Target, the UPF0178 protein AWM68_16165 from Bacillaceae (possibly one domain of it): MEKLIGNVFVDADACPVVIKEEINKFSKKFNFEPIFVTSYAHASSTDQPGRWILVDASPEEVDLYIHNHSKQNDLVVTQDHALASLLLSKGVYVITPRGKQFQENEMERVLHERYMSAKARRSGKHSKGPAKFKKEDTERFCTVFCEILSNVEGK

Starting binder, a nanobody of 122 residues: QVQLVESGGGLVQPGGSLRLSCAASGFTIDNAIMGWYRQAPGKQRELVARFIPDILSTYADSVKGRFTISGDNAKNTVYLQMNSLKPEDTAVYYCNAHRVRIRGSPPGGDYWGQGTQVTVSS

Computed backbone of the complex, before any changes:
Amino acid sequence: MEKLIGNVFVDADACPVVIKEEINKFSKKFNFEPIFVTSYAHASSTDQPGRWILVDASPEEVDLYIHNHSKQNDLVVTQDHALASLLLSKGVYVITPRGKQFQENEMERVLHERYMSAKARRSGKHSKGPAKFKKEDTERFCTVFCEILSNVEGK
Amino acid sequence: QVQLVESGGGLVQPGGSLRLSCAASGFTIDNAIMGWYRQAPGKQRELVARFIPDILSTYADSVKGRFTISGDNAKNTVYLQMNSLKPEDTAVYYCNAHRVRIRGSPPGGDYWGQGTQVTVSS
Repeated sequence: MEKLIGNVFVDADACPVVIKEEINKFSKKFNFEPIFVTSYAHASSTDQPGRWILVDASPEEVDLYIHNHSKQNDLVVTQDHALASLLLSKGVYVITPRGKQFQENEMERVLHERYMSAKARRSGKHSKGPAKFKKEDTERFCTVFCEILSNVEGK
Repeated sequence: QVQLVESGGGLVQPGGSLRLSCAASGFTIDNAIMGWYRQAPGKQRELVARFIPDILSTYADSVKGRFTISGDNAKNTVYLQMNSLKPEDTAVYYCNAHRVRIRGSPPGGDYWGQGTQVTVSS
């Protein structure tokens, strides 16, 4: 059945501790083991429950691992827009730690907005930086994560 | 075999309260996404409250502050406490359970009770 969620991978280097804790609560409730991928530069964060994969500290090694090991119907938690674009093309579900689910029809707009923000910074115009992580972000993550699990399983 | 049995509906005056119960069998509510939905005549079924024990309770904007979802694992039962009821809350209320499977054997599923009528009128 194509509606079963496969593995759950987490880009742990860019994931707040509170979100990792919530993922572990979901894993106990729904009997899965999240796969946290982190670099050796952040190895101290591996003291939390779950399966941990340590990769070399060079840039993109976390992204490369997740891309190479994820399959259709897997779920990935990441904020990386380039990685998200690749994963969506493979039929992987992608959600950010703030609870935004990436969708393929939105990726051109999202990448364009990211380009414009970088261009504005180089030109001396400033865009707003990321807002501080709040309880509302955690609640949104849990709600959207729950919806992904529900829609794939309960369709 | 999964069953959901709602109870506690009835006729109540505006401003009154009711407590709906959903007794579950064939699975443990602690391992499911539980919800209450409602359907008024001529309208689509809408989410009222969603509940994942120890993780999350969410509510439709129209019921926030008035309705509370909760669970009792020992009785395998989910409740909807409805306070300050209004005529627009009149509907058939359905219990829903979604059993989530990420990997392995039998598929999860979406299960519905038969519903309980709530009528709010003066």

The site is a hydrophobic patch formed by the target's helical residues Phe26, Phe30, Cys142, Cys146 and Leu149, with Lys25, Lys29, Glu147 and Ser150 around it. Beside it are target loops running from Glu2 to Asn7 and through Asn31 and Phe32. The nanobody covers the helices with CDR1, CDR2 and part of CDR3, and the rest of CDR3 reaches toward the loops.

Numbering is sequential along each chain, with no antibody scheme, and every mutation is in the binder. All structures here, and every gain, loss or tie, are computed rather than measured.

The first design combines Ile55 to Arg, His98 to Gln and Arg101 to Asn, and predicted affinity goes down. Originally, Ile55 lies against target Lys25, Phe26 and Lys29, His98 hydrogen-bonds to the backbone of target Ser150, and Arg101 rests on target Leu4. The variant has no reliable placement, so its new contacts are unknown. An arginine between two lysines could be repelled, but any of the three mutations may be responsible.

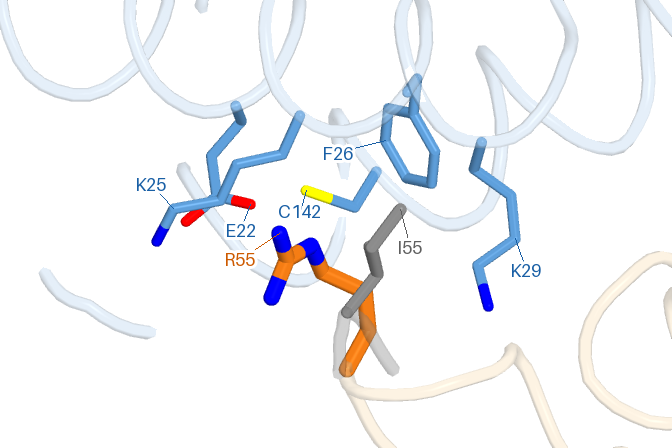
Ile55 to Arg near target Lys25, Phe26 and Lys29, with the old side chain gray, the new one orange and target residues blue. These views use one predicted model apiece and draw its polar contacts as dashes; the discussion ignores those that don't recur across predictions.

Next come Ile52 to Met, Ile55 to His and Val100 to Ile. This variant should bind far less tightly than the best design so far, which is still the starting one. Ile52 normally sits on target Phe26, Phe30 and Cys146, and Val100 on target Phe30 and Leu149. Met and Ile keep those positions greasy, yet no dependable complex emerges. Shape may matter, or the more polar histidine may be the trouble.

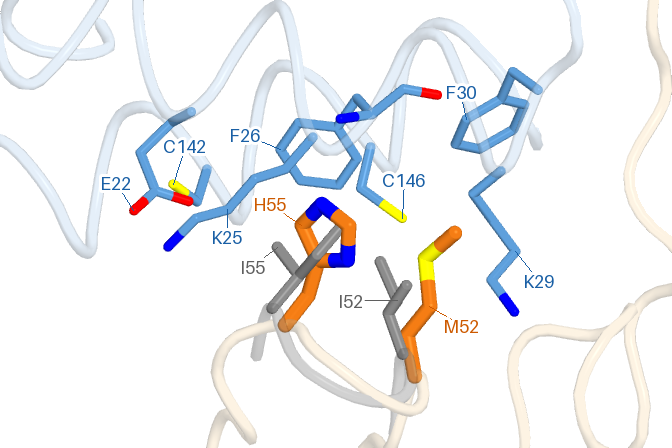
Ile52 to Met and Ile55 to His, with target Lys25, Phe26, Lys29, Phe30 and Cys146.

When Ile55 to Val and Leu56 to Met are modelled together, the complex is destabilized. Valine shortens the side chain that meets target Phe26, and methionine puts a more flexible one where Leu56 touches target Cys142. Both are conservative on paper, but the binder's position becomes uncertain.

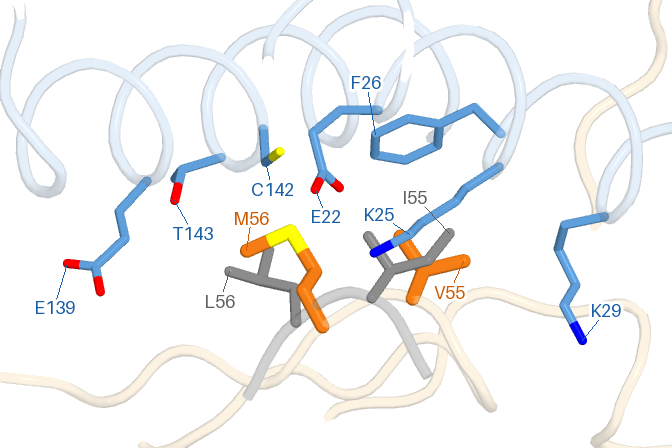
Ile55 to Val and Leu56 to Met, with target Phe26, Lys29, Cys142 and Thr143.

With Ile52 to Ser and Val100 to His, predicted affinity drops sharply. Both original residues help cover target Phe30. Serine is too small to offer much nonpolar surface, and histidine brings a polar ring to a greasy spot. Either could explain why the model finds no convincing way to dock this variant.

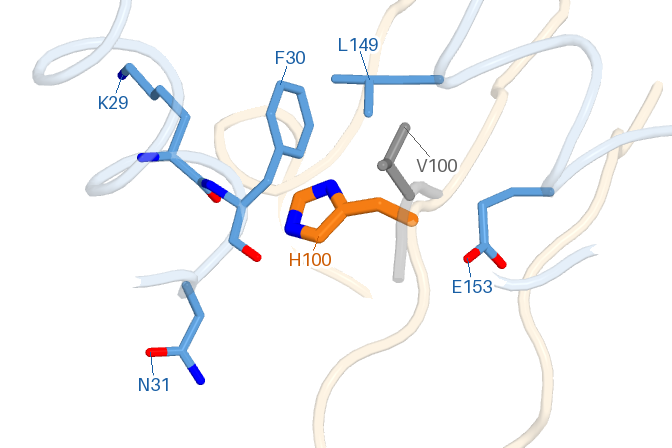
Val100 to His, with the variant laid onto the earlier design's pose, near target Phe30 and Leu149.

Ile55 to Val on its own should bind much more weakly than the best design so far. Removing a single methyl group is enough to leave the docking unresolved, which suggests that isoleucine's full reach toward target Lys25, Phe26 and Lys29 matters. The contacts don't explain why the loss is milder with Met56 alongside.

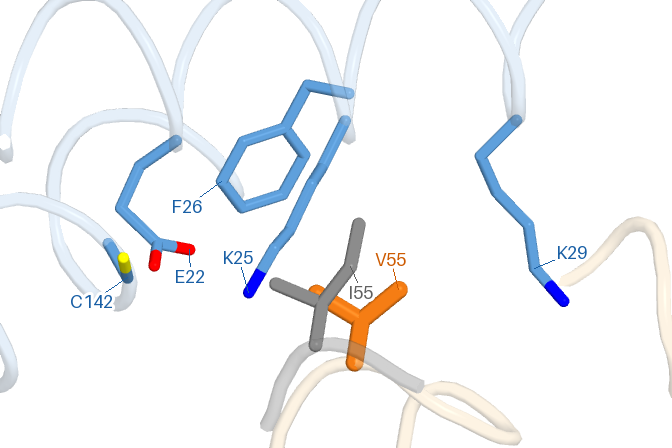
Ile55 to Val beside target Lys25, Phe26 and Lys29.

Modelling Ile33 to Phe strongly destabilizes the complex. Ile33, in CDR1, fits against target Phe30, Cys146 and Ser150. Phenylalanine is hydrophobic too, but its rigid ring may need more room than the helices leave. That is an inference, since the variant has no trustworthy bound structure.

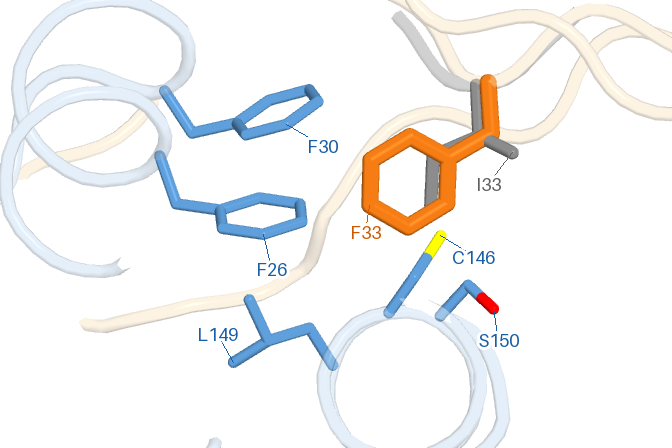
Ile33 to Phe among target Phe30, Cys146, Leu149 and Ser150.

For Ala32 to Pro, Ile33 to Ser and Ile102 to Trp together, predicted affinity falls steeply. Beforehand, binder Ala32 only grazes target Phe30, Ile33 covers it, and Ile102 nestles against target Ile5, Phe32 and Leu149. Proline restricts the backbone, serine gives up hydrophobic surface and tryptophan adds considerable bulk. With the resulting arrangement uncertain, I can't divide the loss among them.

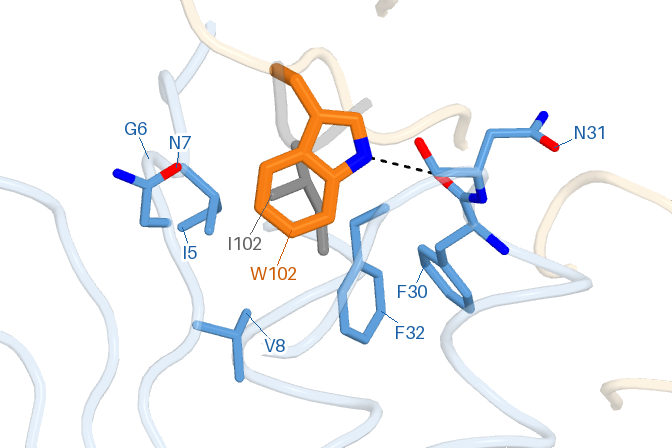
Ile102 to Trp near target Ile5, Phe30 and Phe32.

The Leu56 to Glu variant should bind far less tightly than the best design so far. Leucine makes a nonpolar contact with target Cys142, while the glutamate version can't be placed with confidence. A carboxylate is costly to strip of water and a poor partner for cysteine, and the nearby target Glu139 may repel it as well.

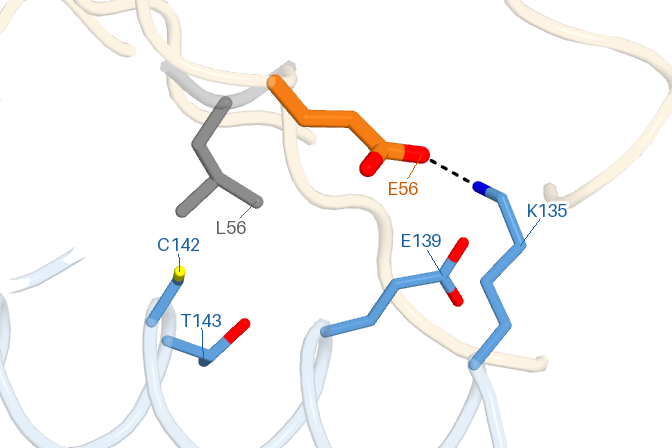
Leu56 to Glu, with target Lys135, Glu139, Cys142 and Thr143.

When Pro53 to Val and Leu56 to Ala are modelled, the complex is much less stable. Pro53 hydrogen-bonds through its backbone to target Lys29. Valine keeps that backbone carbonyl but could alter the turn, and alanine probably falls short of target Cys142. No clear binding mode remains to tell these effects apart.

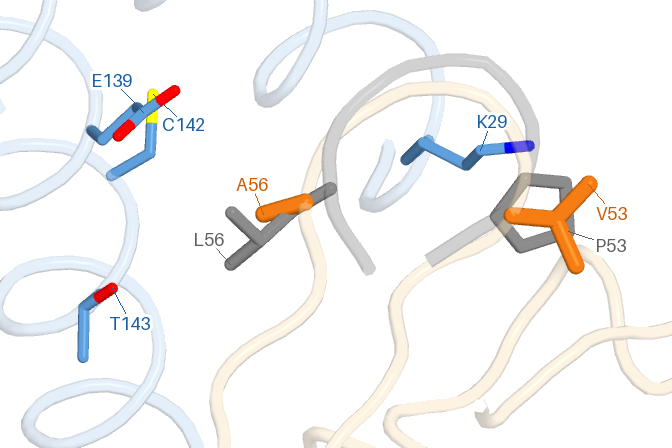
Pro53 to Val and Leu56 to Ala, with target Lys29, Cys142 and Thr143.

Arg103 to Gly leaves predicted affinity about level. The arginine hydrogen-bonds to target Asn7, whereas glycine makes main-chain hydrogen bonds with target Ile5 and Gly6. One kind of contact seems to compensate for the other, so the long side chain looks dispensable. The mutation isn't kept, and the starting sequence remains the best design so far.

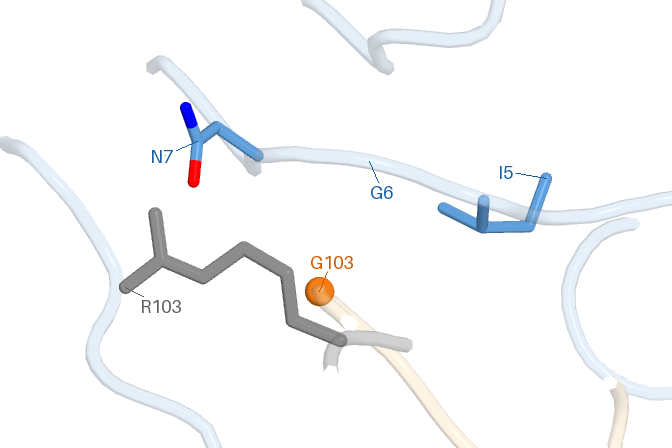
Arg103 to Gly alongside target Ile5, Gly6 and Asn7.

The Val100 to Pro variant should bind far more tightly than the best design so far. Proline touches the same target residues as valine, Phe30 and Leu149, and the differences appear elsewhere. Binder Arg101 gains contact with target Glu2 and a main-chain hydrogen bond with Ile5, and Arg103 settles against target Gly6. The salt bridge from binder Arg50 to target Glu147 is lost.

My reading is that the proline ring preserves the hydrophobic contact while holding CDR3 in a shape that pairs with the target's N-terminal stretch. Pro100 is carried forward.

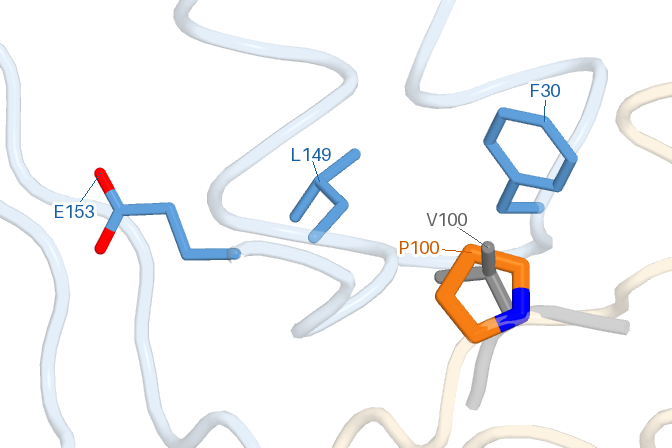
Val100 to Pro next to target Phe30 and Leu149.

Adding Ala32 to Tyr, Pro53 to Glu and Gly108 to Pro stabilizes the modelled complex further. Glu53 keeps the backbone hydrogen bond to target Lys29 and adds a salt bridge to it. Tyr32, like the alanine, only brushes target Phe30, and Pro108 makes a glancing contact with target Glu2 where glycine had nothing steady. Binder Arg99 now lies against target Phe30 and hydrogen-bonds to its backbone.

In exchange, binder Asp30 and Asp54 lose their salt bridges to Lys29, and binder Ser105 loses its hydrogen bond to the backbone of target Asn31. The lysine has essentially changed partners, so I wouldn't credit Glu53 alone. All three mutations join Pro100 in the best design so far.

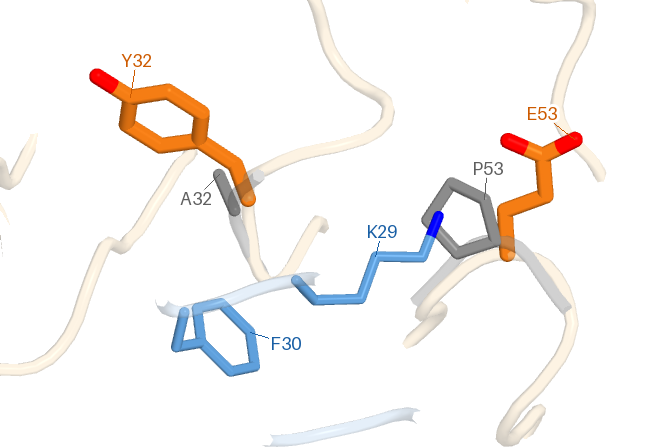
Pro53 to Glu and Ala32 to Tyr, with target Lys29 and Phe30.

With Asp30 to Glu and Pro100 to Asp, predicted affinity takes a large step down, and the binder no longer docks reliably. Asp30 bonds to target Lys29 through its backbone, which glutamate could in principle also do. Asp100 removes the ring and brings a charge to target Phe30 and Leu149. That makes it the likelier cause, though it isn't tested alone.

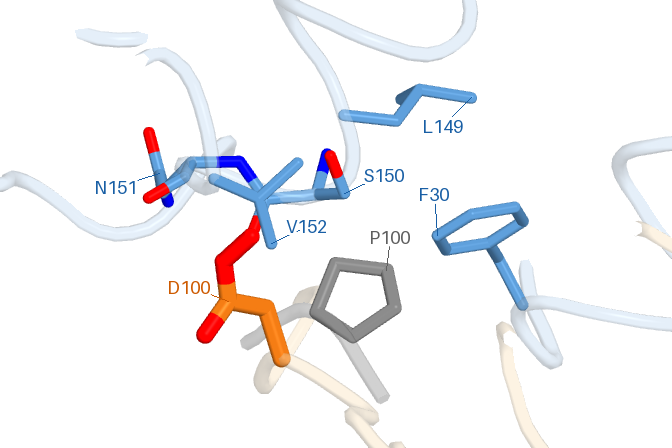
Pro100 to Asp near target Phe30, Leu149 and Ser150.

The Ile55 to Thr variant should bind less tightly than the best design so far. By now Ile55 touches target Lys25, Phe26 and Cys142, and threonine keeps only Phe26. Binder Ile52 also loses target Cys146, and Asp54 loses its backbone hydrogen bond to target Lys25, although His98 gains one to the backbone of target Ser150. As with valine, a shorter side chain seems to seat CDR2 less well, so Ile55 stays.

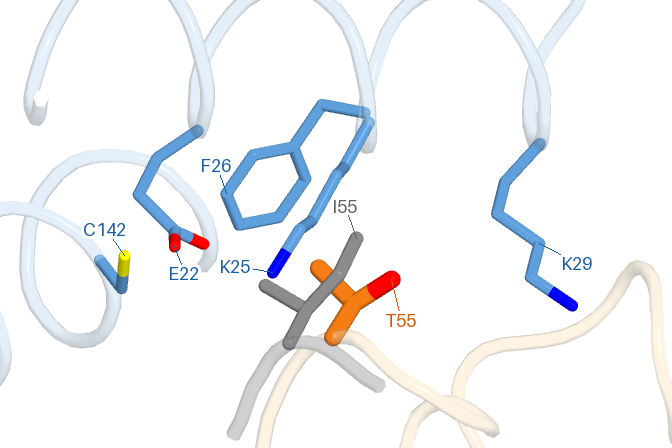
Ile55 to Thr, with target Lys25, Phe26 and Cys142.

When Pro106 to Gly and Asp110 to Asn are modelled, the complex is stabilized. Glycine gives up proline's contact with target Asn31, and neither residue at position 110 has a steady target partner, so the contacts don't explain the gain. Extra freedom in CDR3 or the removal of a negative charge might help. Both mutations go into the best design so far.

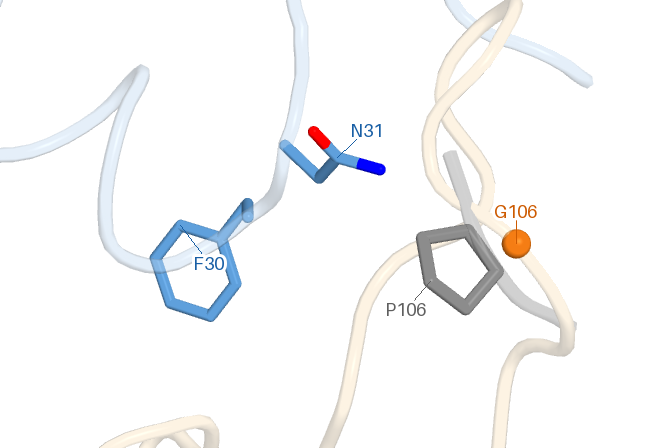
Pro106 to Gly near target Phe30 and Asn31.

For Ile102 to Phe, predicted affinity is lower. The ring keeps isoleucine's contacts with target Phe32 and Leu149 and adds Ile5, Val8 and Phe30. Binder Ser105 and Pro108 also gain contact with target Asn31 and Glu2, respectively. However, Arg99 and Ser105 lose their hydrogen bonds to the backbone of target Phe30, and Arg101 loses its backbone bond to target Glu2. The larger side chain probably shifts the loop, at a cost the extra packing doesn't repay.

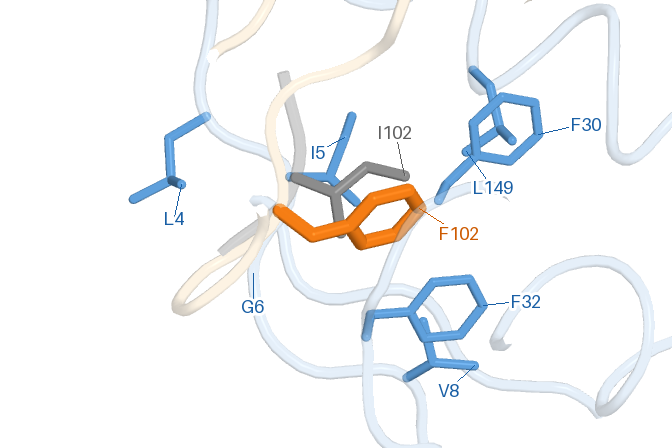
Ile102 to Phe among target Ile5, Val8, Phe30, Phe32 and Leu149.

The best design overall therefore carries Ala32 to Tyr, Pro53 to Glu, Val100 to Pro, Pro106 to Gly, Gly108 to Pro and Asp110 to Asn. It has a confidently modelled interface and is predicted to bind far better than the start.

Final sequence: QVQLVESGGGLVQPGGSLRLSCAASGFTIDNYIMGWYRQAPGKQRELVARFIEDILSTYADSVKGRFTISGDNAKNTVYLQMNSLKPEDTAVYYCNAHRPRIRGSGPPGNYWGQGTQVTVSS

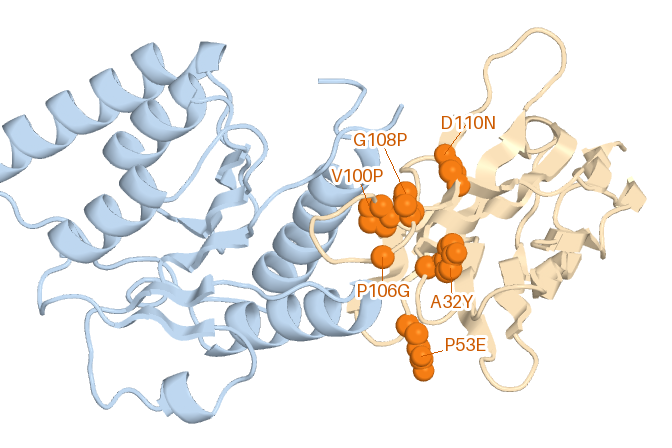
The whole final complex, with the target pale blue, the binder pale orange and side chains that differ from the start as orange spheres.

For this target, the predictions favor medium-sized aliphatic side chains over the hydrophobic patch. Binder Ile33 and Ile52 cover target Phe30, Ile55 meets Phe26, Leu56 meets Cys142 and Cys146, and Ile102 meets Phe32 and Leu149. The evidence is most direct at binder positions 33, 55, 56 and 102, where single mutations weaken predicted binding.

Proline at binder position 100 is the clearest predicted gain, apparently because it combines nonpolar contact with a CDR3 shape that lets Arg101 and Arg103 pair backbones with target Ile5. At the rim, the models favor keeping the hydrogen bonds from binder Arg99 and Ser105 to the backbone of target Phe30. An acidic residue such as binder Glu53 suits target Lys29, though its own contribution isn't isolated.

The predictions argue against shortening Ile55, placing charge on the hydrophobic patch, and putting aromatic rings at binder positions 33 or 102, even where a ring touches more of the target.